The target was a DUF2262 domain-containing protein from Ruminococcus, possibly a single domain of the full protein. Its site spanned several strands and adjoining loops, with many acidic side chains among aromatic and aliphatic ones.

Target sequence: MDKIRYNEEQEAFEISYEIWGKPVKVLFYMEDQQDIMDNISDIADKLGRVERNKSKLAEIIKRDGKYDKKKYPLLTSAQIEEIMEIESAFVDEDDDGLVLSISVSAKNGALGEGVMIELLGDGSIEVSCEGKIC

The starting binder was a 121-residue nanobody: QVQLQESGGGLVQAGGSLRLSCAASGRPLRSLTLGWYRQAPGKERELVATITSKGTTNYADSVRGRFTIARDNAKNTVYLQMNSLNPEDTAVYYCNAYHGVFPPDSGFAYWGQGTQVTVSS

Numbering ran sequentially along each chain, without an antibody scheme. All structures and binding effects here were computed, not measured. Each round edited the template, the best design up to that point.

Round 1 combined p.His99Met and p.Phe108Leu in CDR3 and came out far behind in the prediction. In the template, His99 hydrogen-bonded to target Asp92 beside Tyr29 and Phe90, while Phe108 covered target Ser103, Gly114, Val115, Met116 and Glu130. The variant could not be placed reliably, perhaps because it gave up both a polar anchor and a broad ring.

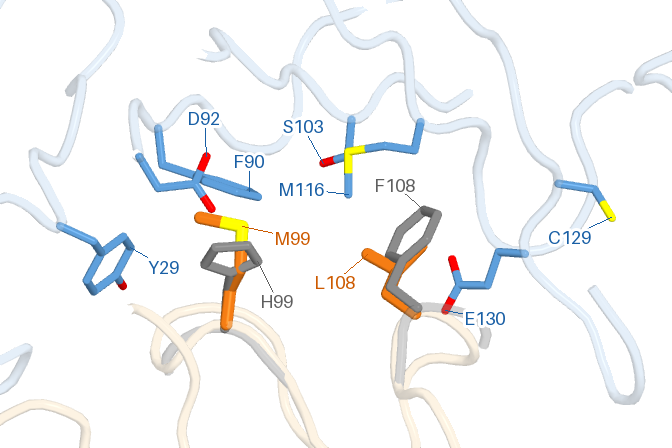
Edits p.His99Met and p.Phe108Leu on the template's pose near target Asp92 and Met116, with old side chains gray, new ones orange and target residues blue. Here and below, any dashes link polar atoms that lie close in one sampled model; the text counts only contacts that most of the models share.

In round 2, p.Ser31Gln, p.Ser106Gly and p.Phe108Pro were predicted to weaken binding greatly. Ser31 in CDR1 had hydrogen-bonded to target Asp92, whereas Ser106 in CDR3 only grazed target Glu130. No dependable pose emerged. Glutamine may have been too long, or proline a poor substitute for the Phe108 ring.

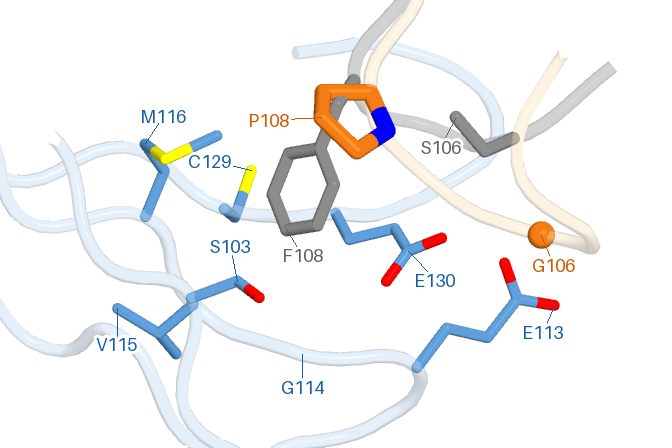
Edits p.Phe108Pro and p.Ser106Gly on the template's pose, near target Met116 and Glu130.

Round 3, p.Thr52His with p.Gly107Arg, came out behind in the prediction. Thr52 in CDR2 had hydrogen-bonded to target Glu11, and Gly107 in CDR3 to the backbone of target Glu130 or its side chain. The new placement was uncertain; either larger residue might have crowded a close polar contact.

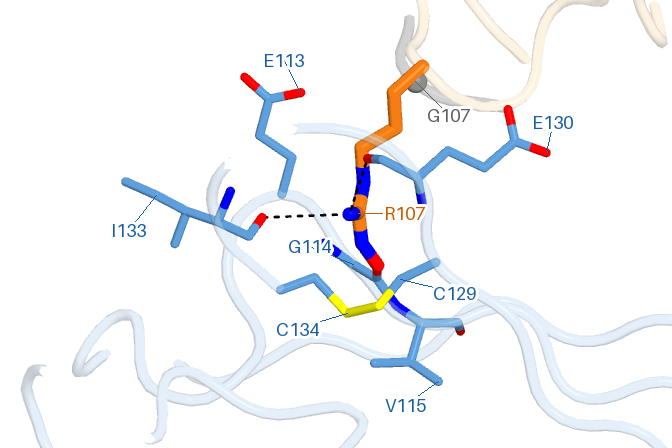
Edit p.Gly107Arg near target Glu113, Cys129 and Glu130.

Round 4 paired p.Arg27Leu with p.Gly100Ser and was predicted to weaken binding sharply. Arg27 in CDR1 had formed salt bridges with target Asp92 and Glu118, which leucine could not make. Gly100 in CDR3 had only brushed target Gln10 and Tyr29. With no trustworthy pose, the lost charge was a plausible but unproven cause.

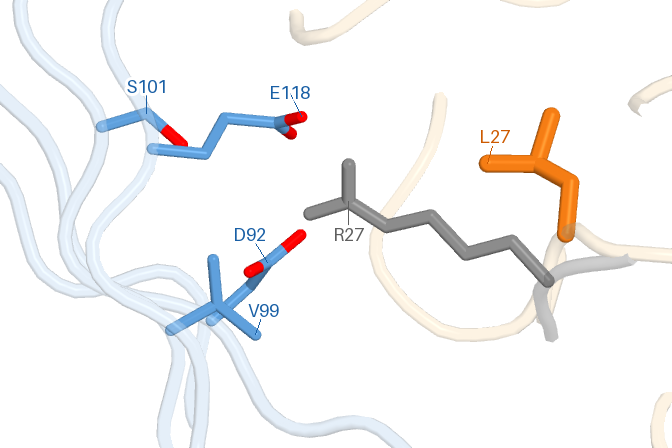
Edit p.Arg27Leu on the template's pose, near target Asp92 and Glu118.

With p.Arg27Asn, p.Ser31Leu and p.Ser106Ile, round 5 fell far behind in the prediction. The pose was unresolved. Removing both the Arg27 charge and the Ser31 hydroxyl probably left target Asp92 short of partners.

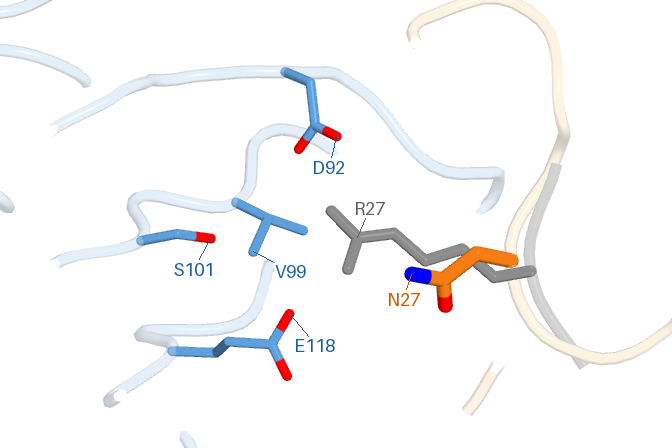
Edit p.Arg27Asn on the template's pose, beside target Asp92 and Glu118.

Round 6 tested p.Val101Pro alone, which was predicted to weaken binding. Val101 in CDR3 had rested against target Leu27 and Phe90, with backbone hydrogen bonds to target Gln10 and Tyr29. No reliable pose remained. Proline lacks an amide hydrogen and restricts the backbone, which may not have suited this template's loop.

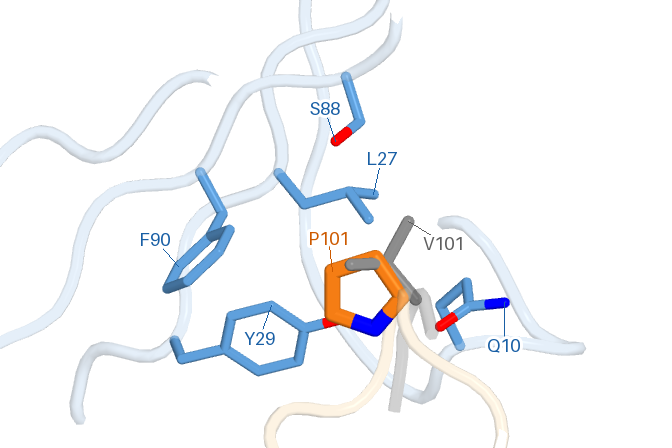
Edit p.Val101Pro among target Gln10, Leu27, Tyr29 and Phe90.

The lone edit of round 7, p.Ala109Asn in CDR3, came out behind in the prediction. Ala109 had no persistent target contact and the variant's placement was uncertain, so contacts did not explain the result.

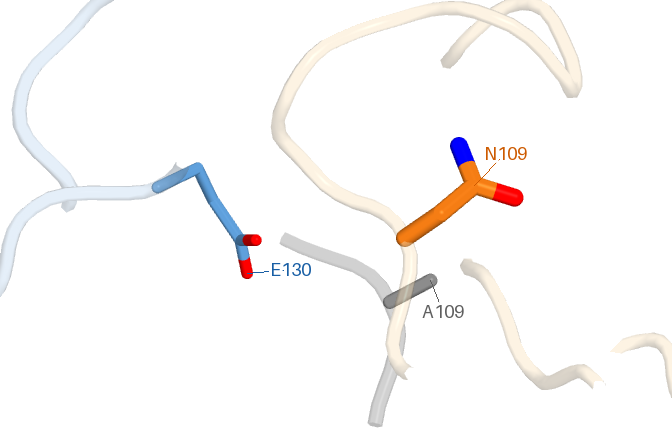
Edit p.Ala109Asn near target Glu130.

Round 8 introduced p.Lys54Tyr, p.Gly100Arg and p.Phe102Leu, and predicted binding weakened greatly. Lys54 in CDR2 had lain against target Glu11, and Phe102 in CDR3 against target Phe90, Ser103 and Met116. The variant found no convincing pose. Lost charge, lost aromatic surface or bulk replacing Gly100 could each have contributed.

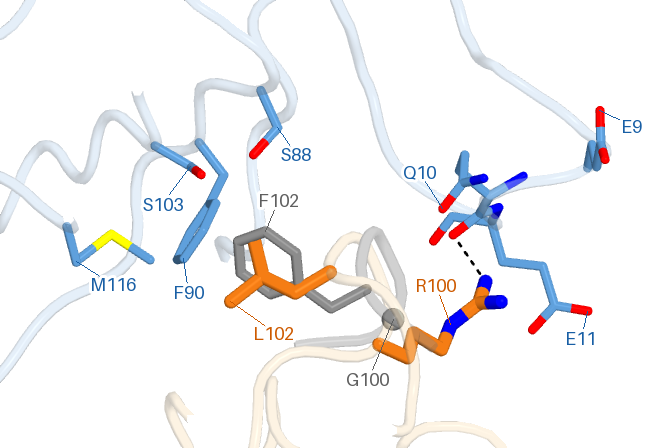
Edits p.Phe102Leu and p.Gly100Arg near target Gln10, Phe90 and Met116.

In round 9, p.Arg30Lys, p.His99Arg and p.Ser106Arg came out behind in the prediction. Arg30 in CDR1 had hydrogen-bonded to the backbone of target Glu93. The new pose was doubtful, and added positive charge was apparently not enough on this acidic surface.

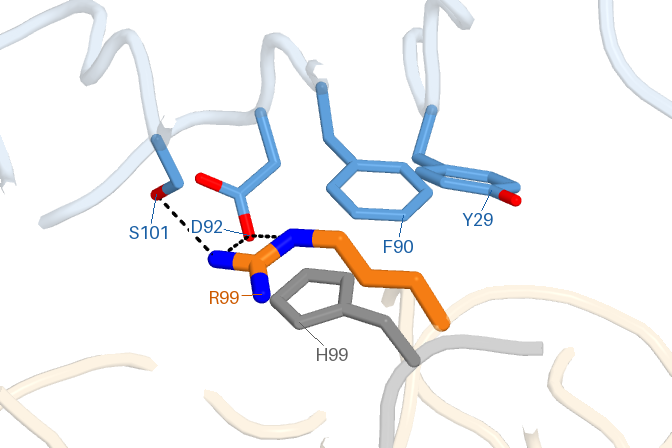
Edit p.His99Arg near target Tyr29, Phe90 and Asp92.

Round 10 joined p.His99Arg to p.Gly100Pro and was predicted to weaken binding severely. Its placement could not be trusted. Arginine might have fitted poorly where the histidine ring met target Tyr29 and Phe90, and proline would have stiffened a flexible position.

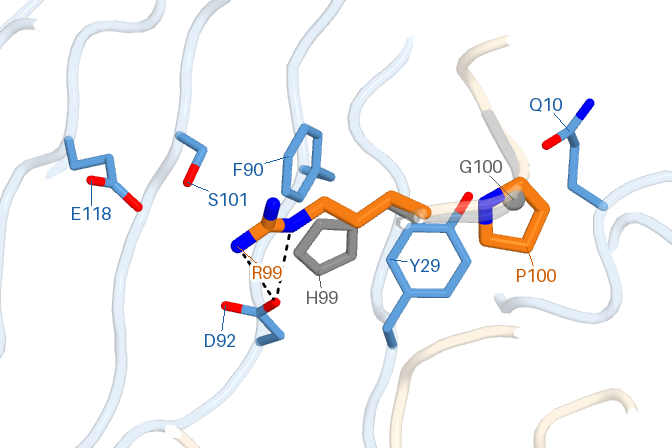
Edits p.His99Arg and p.Gly100Pro near target Gln10, Tyr29, Phe90 and Asp92.

For round 11, p.Thr52Ala and p.Phe108Ile finished far behind in the prediction. Alanine removed the hydroxyl facing target Glu11, and isoleucine offered less surface to target Met116 and its neighbors. No firm pose was available to separate these possible causes.

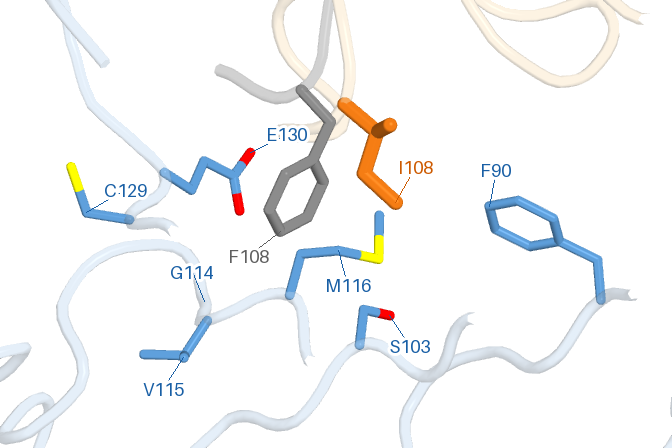
Edit p.Phe108Ile on the template's pose, near target Val115, Met116 and Glu130.

Round 12, p.Pro28Gly with p.Ser106Phe, was predicted to strengthen binding and became the template. Pro28 in CDR1 had leaned on target Asp94; glycine only skimmed Asp92 and Asp94. Phe106 lay against target Glu87, replacing serine's faint contact with Glu130.

The pose shifted. Arg27 traded its salt bridge with target Asp92 for one with Glu126 and met Leu120, while Arg30 gained a backbone hydrogen bond with target Asp92. Hydrogen bonds from His99 to target Asp92 and from Val101 to target Gln10 disappeared. A looser CDR1 and the new ring may both have helped.

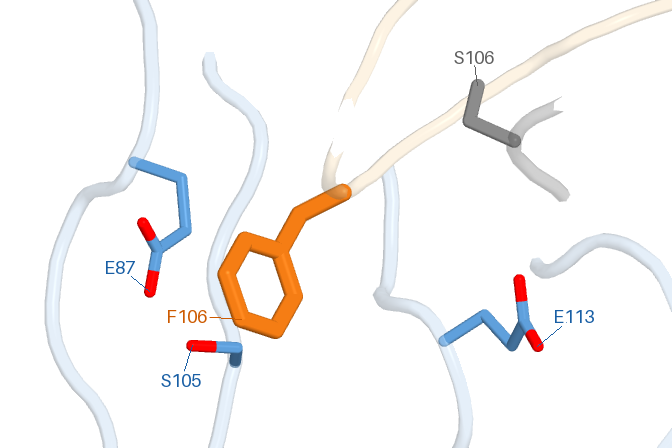
Edit p.Ser106Phe near target Glu87, Ser105 and Glu113, with the old binder laid onto the new pose.

In round 13, p.Ser53Trp in CDR2 came out ahead in the prediction and was carried forward. Serine had made no lasting contact. Tryptophan nestled against target Glu11, Ala12, Tyr29 and Met30 and hydrogen-bonded to the Glu11 backbone. Its large ring and hydrogen-bond donor probably outweighed the loss of Arg30's backbone bond with target Asp92.

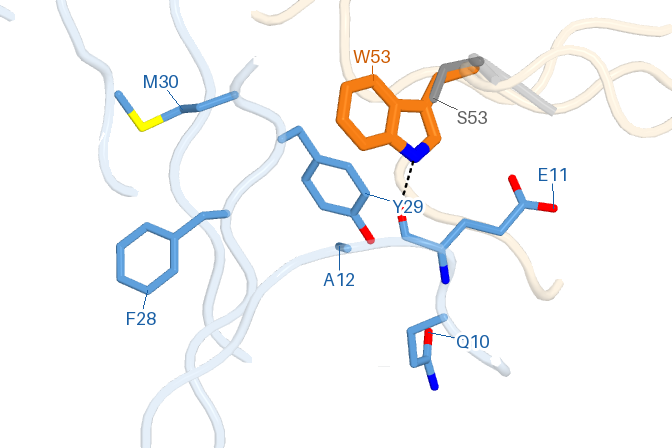
Edit p.Ser53Trp among target Glu11, Ala12, Tyr29 and Met30.

Round 14 made p.Thr52Asn and p.Thr57Ala in CDR2, which were predicted to weaken binding. Asn52 kept threonine's hydrogen bond to target Glu11 but not its close packing, and binder Lys54 and Val101 also lost their packing there. Position 57 had no stable contact before or after. A looser fit around Glu11 was one possible cause.

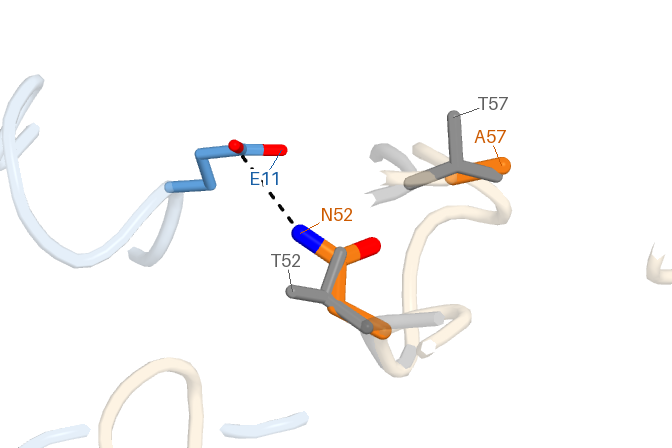
Edits p.Thr52Asn and p.Thr57Ala, with target Glu11.

Round 15 combined p.Val101Pro, p.Pro103Ser and p.Ala109Asn in CDR3, came out ahead in the prediction and was kept. Val101 had by then lain against target Gln10 and Glu11; proline instead settled on target Leu27, Tyr29 and Phe90. Binder Phe102 moved from target Glu9 and Gln10 to Phe90 and Met116. Asn109 formed backbone-to-backbone hydrogen bonds with target Lys132 and Cys134, where alanine had only grazed Glu130 and Gly131. Binder Trp53 gained a bond to the target Gln10 backbone, while Thr52 lost its packing against Glu11.

Binder position 103 made no consistent contact as either residue. The other edits had each fallen behind alone on the starting design, so removing Pro103, or the altered template, may have let the loop accommodate them.

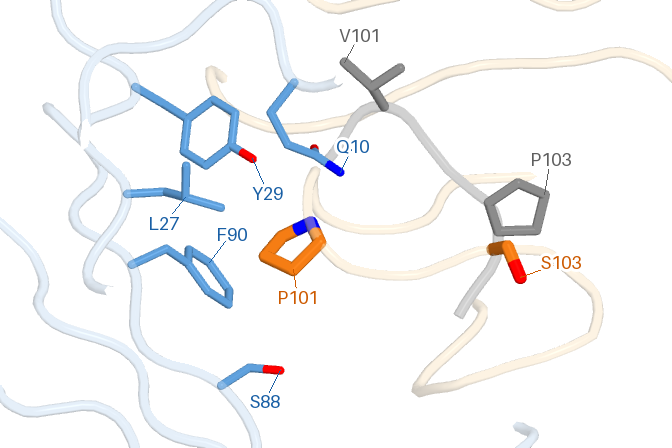
Edits p.Val101Pro and p.Pro103Ser near target Leu27, Tyr29 and Phe90, with the old binder laid onto the new pose.

The round 15 design was the best overall, far ahead of the start in the prediction and with a confidently modelled interface. It carried p.Pro28Gly, p.Ser53Trp, p.Val101Pro, p.Pro103Ser, p.Ser106Phe and p.Ala109Asn.

Final sequence: QVQLQESGGGLVQAGGSLRLSCAASGRGLRSLTLGWYRQAPGKERELVATITWKGTTNYADSVRGRFTIARDNAKNTVYLQMNSLNPEDTAVYYCNAYHGPFSPDFGFNYWGQGTQVTVSS

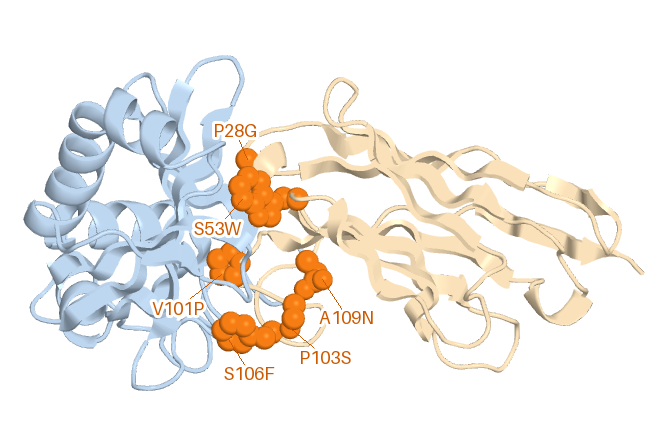
The final complex, with the target pale blue, the binder pale orange and side chains differing from the start as orange spheres.

The predictions favored rings on the target's less polar patches: binder Trp53 by Tyr29 and Met30, Pro101 by Leu27 and Phe90, His99 and Phe102 by Phe90 and Met116, and Phe108 over Val115 and Met116. For the acidic residues, they favored binder Arg27 at Glu118 and Glu126, Arg30 at Glu93, and small hydroxyl side chains, with Ser31 at Asp92 and Thr52 and Thr56 at Glu11. Binder Asn109 added backbone pairing at the target's C-terminus.

They disfavored designs that removed the Arg27 charge, shrank Phe102 or Phe108, or replaced Ser31, Thr52, His99 or Gly100, although none of those edits was tested alone. Pro101 and Asn109 were favored only together with Ser103 on the later template, and not as lone edits to the starting design.